User: A phenylalanine ends the target chain, at a site where aromatic side chains meet acidic ones. The target is the PRC barrel domain of ribosome maturation factor RimM from Shewanella putrefaciens. What suits an antibody Fv here?

Target: EDEFYWRDLIGCEVVNTTGYNMGIVDQIVETGSNDVLLVKANAKDSFGKVERMIPFVPEQFIKTVDVQGKQILVDWDPDF

Starting Fv: VH: QVQLQESGPGLVKPSQTLSLTCSFSGFSLTTSRNILGWIRQPSGKGLEWLAYIMGGDVTFYNPSLKSRLTISKDTSKNQVSLKITSVTAADTAVYFCARVRSRGKDYWGQGTLVTVSS VL: DIQMTQSTSSLSASVGDRVTITCRASQRVSNNLAWYQQKPGKAVKLLIYYANKLQSGVPSRFSGSGSGTDYTLTISSLQQEDFATYFCQQSLGFRFTFGQGTKLEIK

Folding the sequences together gives this model.
């Protein structure tokens, strides 16, 4: 079983399943439902995003979490 | 063309469960990251979101109301339903079904009035 | 919970005026902000999404601006059909909250 603290996710690169770099995890927001990654978008983001919000829902939206490699693979629309 | 139609009971007595249904067409809840859910507006007051389903089966609830709310879907019927338990007069409102945050493809139903009264 | 404040509940203006409506969030919303128009007997209509992006089919006299906590909707030359109630709505963290609305009335 993989255990990690939310602080270990800060600074992770977020890449979607088509290979698009979504940005870097900046904050995690607790919502009372699903927690949400706030992902600061890269400066020249192709979709004009400043920040992305990705629900931390394992298997459905969060495909892998590699704390050592500082990468999270997500199934997420970069223009959402 | 996107369509959303709310249906509800019109009148509900205090302490009962309010049940609402949204019938939708023109999009698939399960094949895109649509957000479909419920917003209410008490007479002369602002809008309050209640609950929604986002792509697949991910649900979000207004935390101040979460203990009273259940949102569910029936994709074979293209319907999303909301239940609100233990209603009071404060739950009297127009209830809207809406698809939101769809990159300018948002659509709201016309709303259905629900009155909670003895 | 992010509180959205529209400090003006009612605003009177004349056709042709430039009108601005403000919306202030209790914390940053990172452009996760939309503007809606509501008229009695009509469906709620999206005008602006992601703070400054104009919805298709909405006249170009509507624009959105702002960042962080402070956002504005501008109508550059008010038309008769623009008299309505306008709501801002934030979606940060997928916890949607609305401003209380600003009713725009004919002077």
């Amino acid at each position: 079983e993989d255990e990690f603290y939310w602080r270990d996710l800060i600074g992770c690169e977020v890449v979607n399943t088509t290979g698009y770099n979504m940005g870097i995890v900046d904050q995690i927001v607790e919502t009372g439902s699903n927690d949400v990654l706030l992902v600061k978008a890269n400066a020249k983001d192709s979709f004009g995003k400043v920040e992305r919000m990705i629900p931390f829902v394992p298997e459905q939206f969060i495909k892998t979490v590699d704390v050592q490699g500082k990468q999270i693979l997500v199934d997420w629309d970069p223009d959402f | 063309q996107v369509q959303l139609q709310e249906s509800g009971p019109g009148l509900v007595k205090p302490s009962q469960t309010l049940s609402l249904t949204c019938s939708f067409s023109g999009f698939s809840l399960t094949t895109s990251r649509n957000i479909l859910g419920w917003i209410r507006q008490p007479s002369g007051k602002g809008l309050e979101w209640l609950a929604y389903i986002m792509g697949g089966d991910v649900t979000f609830y207004n935390p101040s109301l979460k203990s009273r709310l259940t949102i569910s879907k029936d994709t074979s019927k293209n319907q999303v339903s909301l239940k609100i338990t233990s209603v009071t007069a404060a739950d009297t409102a127009v209830y809207f079904c809406a698809r939101v945050r769809s990159r300018g493809k948002d659509y709201w139903g016309q709303g259905t009035l629900v009155t909670v009264s003895s | 919970d992010i509180q959205m404040t529209q400090s003006t509940s009612s605003l009177s203006a004349s056709v042709g005026d430039r009108v601005t409506i403000t919306c202030r969030a209790s914390q940053r919303v990172s452009n996760n902000l939309a503007w809606y128009q509501q008229k009695p007997g009509k469906a709620v209509k999206l005008l602006i999404y992601y703070a400054n992006k104009l919805q298709s089919g909405v006249p170009s006299r509507f624009s959105g601006s702002g960042s962080g906590t402070d956002y504005t909707l501008t109508i550059s030359s008010l038309q008769q059909e623009d008299f309505a109630t306008y709501f801002c709505q934030q979606s940060l963290g997928f916890r949607f909250t609305f401003g209380q609305g600003t009713k725009l009335e004919i002077k």

Advisor: All structures and outcomes here are computed predictions, not measurements, so real binding may differ. Numbering runs sequentially along each chain, without an antibody scheme. Each round is compared with the reference, the best design so far.

User: What do heavy-chain p.Gly55Tyr and light-chain p.Ser91Gly do?

Advisor: The modelled interface improves slightly, and both edits enter the reference. In CDR-H2, a backbone hydrogen bond to target Gln60 gives way to tyrosine packing against target Phe61, plausibly a favorable aromatic pairing. Position 91 in CDR-L3 only grazes target Met53 either way. Neither edit can take sole credit.

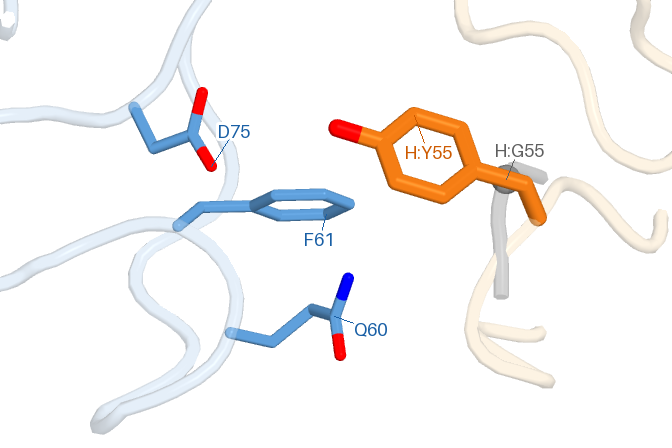
Heavy-chain p.Gly55Tyr near target Gln60, Phe61 and Asp75, with the old residue gray, the new orange and the target blue. Dashes in these pictures mark polar contacts in a single prediction; a bond that most other predictions lack is treated as absent in the text.

User: And heavy-chain p.Ser32Gly, in CDR-H1?

Advisor: It ranks worse and is dropped. Serine brushes target Asp77 and Phe80, whereas glycine has no lasting contact, and heavy-chain Met54 also leaves target Phe80. Glycine may make the loop too flexible.

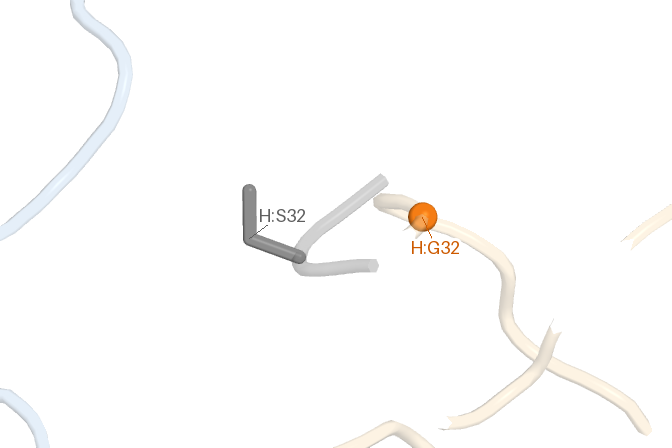
Heavy-chain p.Ser32Gly, with the old binder overlaid on the new pose and no target residue near enough to draw.

User: What about heavy-chain p.Ile35Ser and p.Phe60Asn?

Advisor: Predicted affinity falls sharply, so the reference stays. Ile35 in CDR-H1 rests on target Phe80, and Phe60 in CDR-H2 covers target Thr31, Asn34, Val36 and Pro55. The variant cannot be placed reliably, so its contacts are unknown, though losing nonpolar surface is a plausible cause.

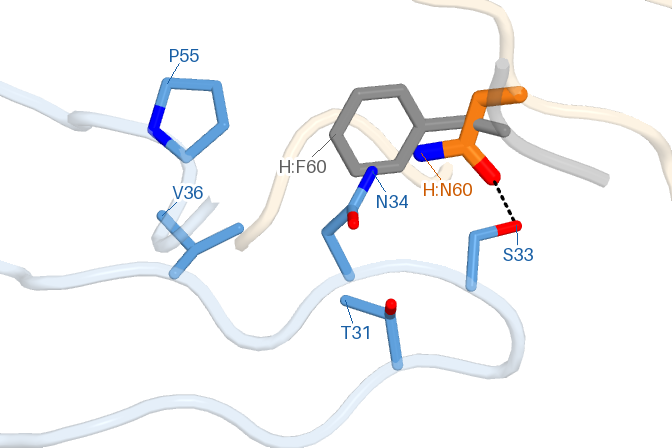
Heavy-chain p.Phe60Asn with target Thr31, Asn34, Val36 and Pro55.

User: How do heavy-chain p.Ser32Asn and p.Tyr55Gly fare with light-chain p.Ser30Asp?

Advisor: The modelled interface deteriorates, and none is kept. Heavy-chain Asn32 gains packing on target Phe61 and Trp76 and a hydrogen bond to the Asp75 backbone, but heavy-chain position 55 loses its ring against target Phe61. In CDR-L1, aspartate gives up serine's hydrogen bond to target Glu51, perhaps through charge repulsion.

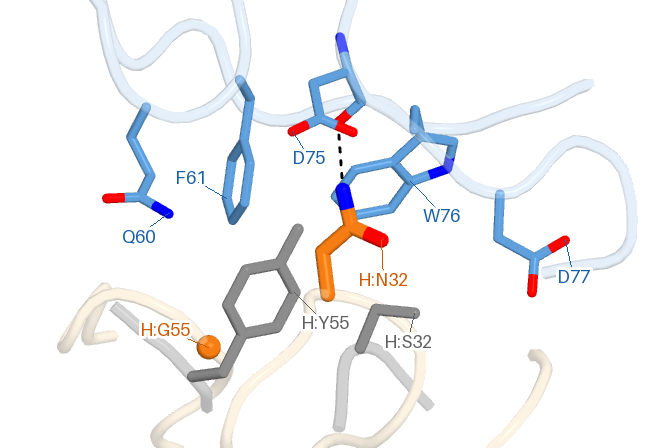
Heavy-chain p.Ser32Asn and p.Tyr55Gly with target Phe61, Asp75 and Trp76.

User: What follows from heavy-chain p.Val58Gln with light-chain p.Gly93Tyr and p.Phe94Ile?

Advisor: Predicted binding is greatly reduced, and the set is discarded. In the reference, CDR-H2 Val58 meets target Val57 and Phe61. In CDR-L3, Gly93 skims the surface while Phe94 nestles among target Val36, Met53, Pro55, Trp76 and Phe80. No dependable pose emerges for the variant; added polarity, crowding or the missing ring could each be responsible.

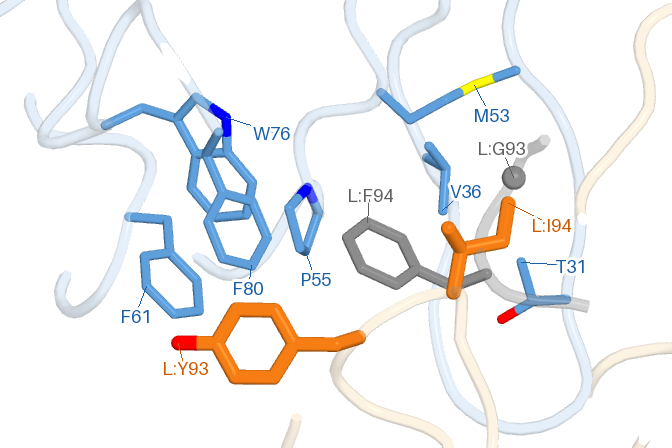
Light-chain p.Phe94Ile and p.Gly93Tyr with target Val36, Met53, Pro55, Trp76 and Phe80.

User: And light-chain p.Gly93Ala alone?

Advisor: Predicted binding is essentially unchanged, so the reference keeps glycine. The added methyl turns glancing contacts into packing against target Val29 and Val36, without evident benefit.

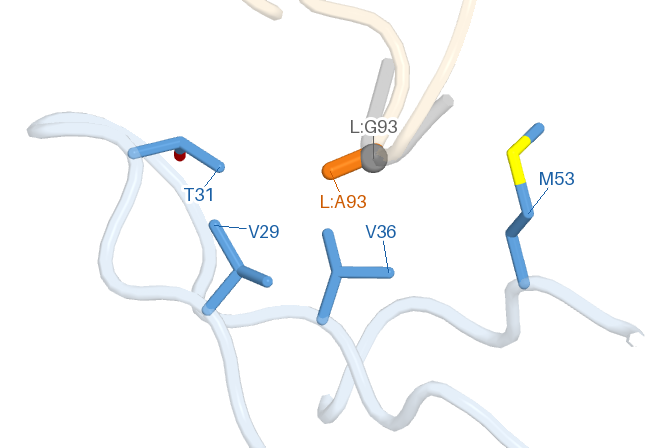
Light-chain p.Gly93Ala with target Val29, Thr31, Val36 and Met53.

User: What of heavy-chain p.Ile35Tyr and p.Phe60Tyr with light-chain p.Arg95Thr?

Advisor: The combination ranks far worse and is dropped. Heavy-chain Tyr35 still meets target Phe80, and heavy-chain Tyr60 keeps its packing while adding a hydrogen bond to the target Asn34 backbone. In CDR-L3, threonine stays against target Thr31 but loses arginine's bond to the Glu30 backbone. Heavy-chain Met54 and Thr59 lose contacts too, yet these shifts hardly explain so large a fall.

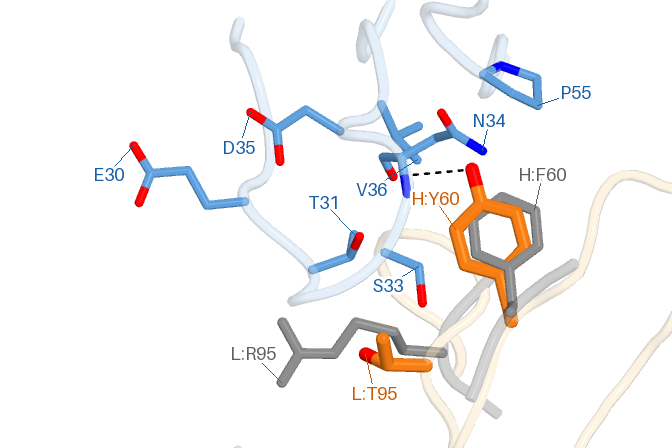
Heavy-chain p.Phe60Tyr and light-chain p.Arg95Thr with target Glu30, Thr31, Asn34 and Pro55.

User: In CDR-H3, what do heavy-chain p.Ser102Gly and p.Arg103Ser do?

Advisor: The design ranks about the same, and the reference stands. Position 102 loses its packing against target Phe80, and position 103 its salt bridge to target Asp79. Those contacts may be dispensable, or offset by gains such as light-chain Asn31 meeting target Val50.

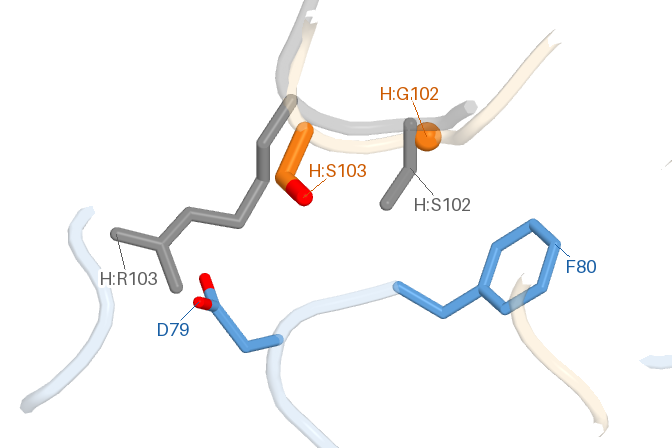
Heavy-chain p.Arg103Ser and p.Ser102Gly with target Asp79 and Phe80.

User: How about heavy-chain p.Val100Asp and p.Ser102Gly with light-chain p.Gly93Ala?

Advisor: Predicted affinity rises slightly, and all three join the reference. Light-chain Ala93 again meets target Val29 and Val36. In CDR-H3, Gly102 only brushes target Phe80, and position 100 makes no stable target contact before or after. The contacts do not single out a cause.

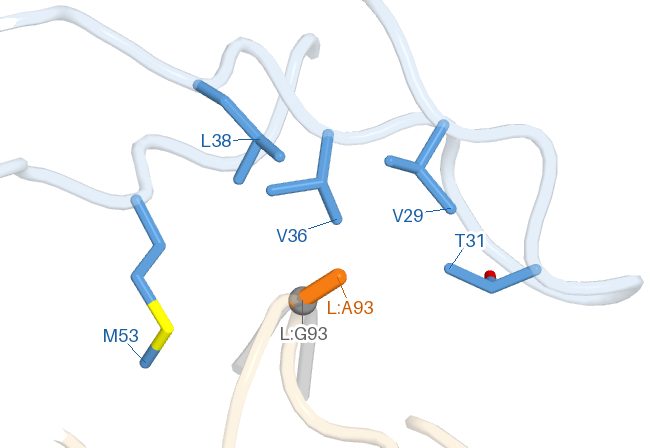
Light-chain p.Gly93Ala with target Val29, Val36 and Leu38.

User: And heavy-chain p.Ile35Tyr and p.Tyr61Asn with light-chain p.Tyr50Met?

Advisor: Together they are expected to reduce affinity, so none is kept. Heavy-chain position 35 still touches target Phe80, and position 61 in CDR-H2 retains its backbone bond to target Ser33. In CDR-L2, methionine loses tyrosine's packing on target Lys49 and its hydrogen bonds to the Val50 and Glu51 backbone. That loss, or bulk at heavy-chain position 35, may contribute.

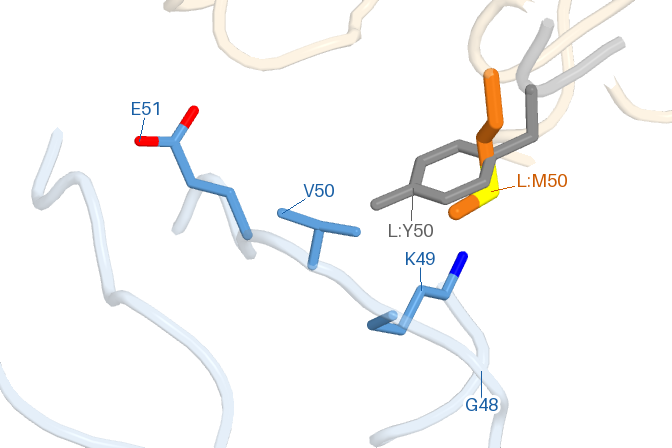
Light-chain p.Tyr50Met with target Gly48, Lys49, Val50 and Glu51.

User: What does light-chain p.Arg95Ser do?

Advisor: Predicted binding holds about level, and arginine stays. The shorter serine no longer reaches target Thr31, which suggests that this contact contributes little.

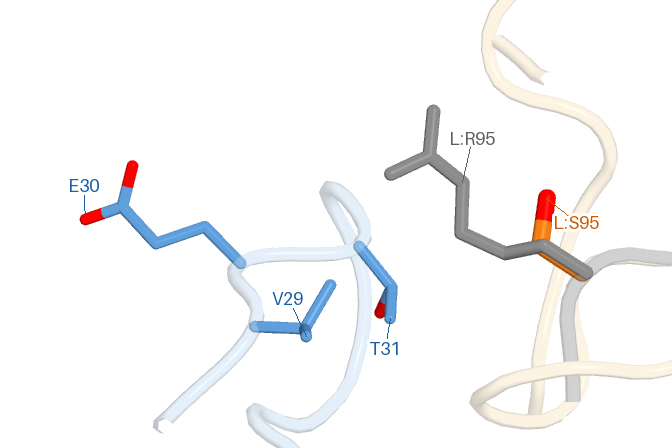
Light-chain p.Arg95Ser with target Val29, Glu30 and Thr31.

User: And heavy-chain p.Ile35Ala?

Advisor: The modelled interface improves, making this the reference. Alanine gives up isoleucine's contact with target Phe80, but heavy-chain Met54 now meets target Trp76, and heavy-chain Phe60 meets target Thr31. A small side chain may let its neighbors settle closer. Serine is also small, but it is polar and appears only alongside heavy-chain p.Phe60Asn.

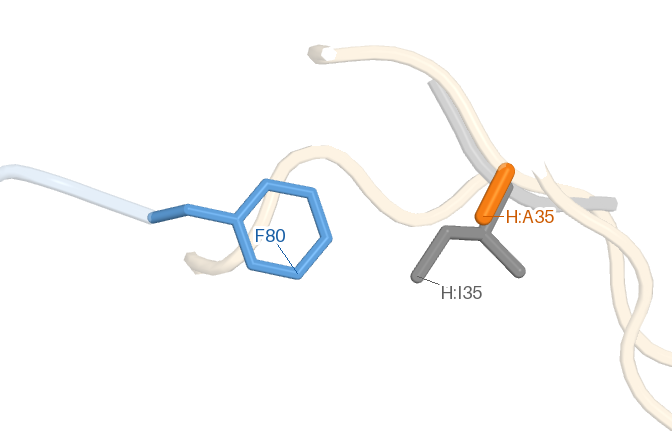
Heavy-chain p.Ile35Ala with target Phe80.

User: What about light-chain p.Val29Ile, in CDR-L1?

Advisor: It ranks about the same and is not adopted. Neither side chain holds a target contact. Neighboring light-chain Arg28 loses its salt bridges to target Asp26 and Glu51 while other contacts form, with no evident net cost.

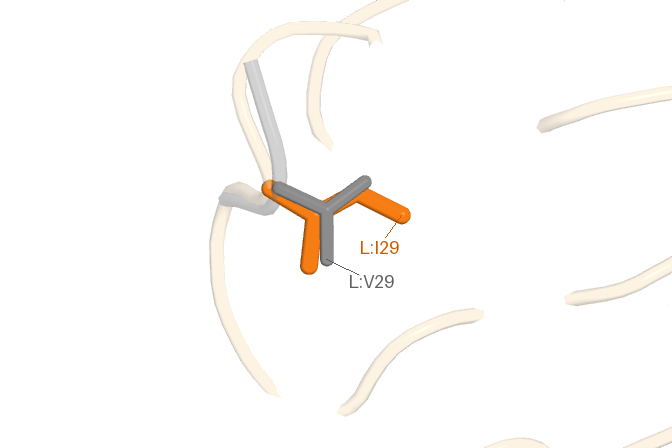
Light-chain p.Val29Ile, with no target residue close enough to show.

User: How does heavy-chain p.Met54Trp fare?

Advisor: Predicted affinity falls, so methionine remains. This CDR-H2 residue lies against target Phe61 and Trp76; tryptophan keeps Trp76 but trades Phe61 for Pro55 and Phe80. The rigid ring may fit this hydrophobic patch less well than a flexible chain.

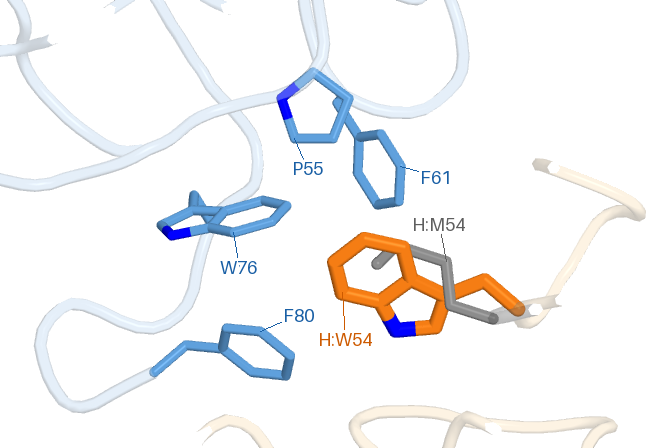
Heavy-chain p.Met54Trp with target Pro55, Phe61, Trp76 and Phe80.

User: And heavy-chain p.Thr59Tyr, in the same loop?

Advisor: It is expected to reduce affinity and is left out. The backbone hydrogen bond moves from target Asn34 to Ser33. Heavy-chain Met54 loses target Phe61 and Trp76, and heavy-chain Val58 loses target Val57, suggesting that the larger residue displaces the loop.

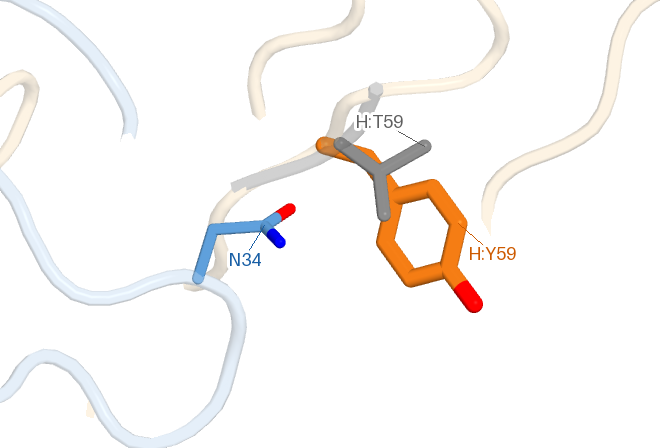
Heavy-chain p.Thr59Tyr with target Asn34.

User: What happens with heavy-chain p.Arg33Asp plus light-chain p.Arg28His and p.Tyr50Thr?

Advisor: Predicted binding is roughly unchanged, and the reference stays. CDR-H1 loses salt bridges to target Asp77 and Asp79, CDR-L1 those to Asp26 and Glu51, and CDR-L2 its contacts with Lys49 and Val50. New packing of heavy-chain Tyr55 on target Trp76 and light-chain Asn32 on target Met53 may compensate, but the contacts do not fully explain this tolerance.

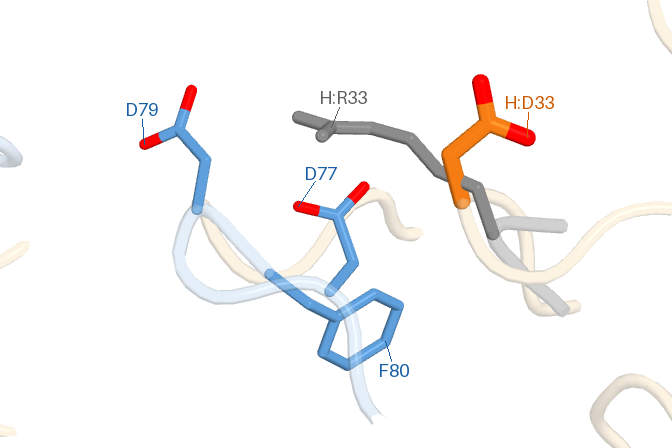
Heavy-chain p.Arg33Asp with target Asp77, Asp79 and Phe80.

User: Which design ranks best overall?

Advisor: The one carrying heavy-chain p.Ile35Ala, p.Gly55Tyr, p.Val100Asp and p.Ser102Gly with light-chain p.Ser91Gly and p.Gly93Ala. It ranks far better than the start, and its interface is confidently predicted.

Final Fv: VH: QVQLQESGPGLVKPSQTLSLTCSFSGFSLTTSRNALGWIRQPSGKGLEWLAYIMYGDVTFYNPSLKSRLTISKDTSKNQVSLKITSVTAADTAVYFCARDRGRGKDYWGQGTLVTVSS VL: DIQMTQSTSSLSASVGDRVTITCRASQRVSNNLAWYQQKPGKAVKLLIYYANKLQSGVPSRFSGSGSGTDYTLTISSLQQEDFATYFCQQGLAFRFTFGQGTKLEIK

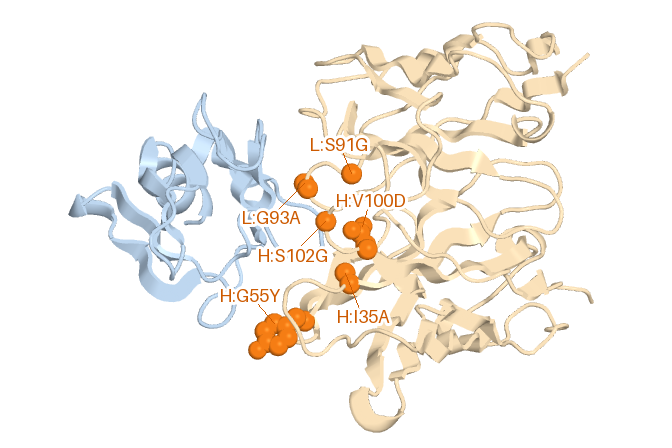
The whole final complex, with the target pale blue, the binder pale orange and side chains that differ from the start as orange spheres.

User: So what does this target want from a binder?

Advisor: The predictions favor well-fitted nonpolar packing. Light-chain Phe94 sits among target Val36, Met53, Pro55, Trp76 and Phe80, while heavy-chain Phe60 covers the target loop around Asn34. Variants replacing either phenylalanine rank far worse, though always with other edits present. Around target Phe61, the favored heavy chain offers flexible Met54, aromatic Tyr55 and compact Val58, supported by small Ala35 and by Thr59.

Arginines at heavy-chain 33 and 103 and light-chain 28 complement the target's acidic residues, but appear replaceable in the combinations tried. On the heavy chain, the predictions argue against glycine at 32, tryptophan at 54, tyrosine at 59 and probably bulk at 35, even where a larger side chain touches more of the target.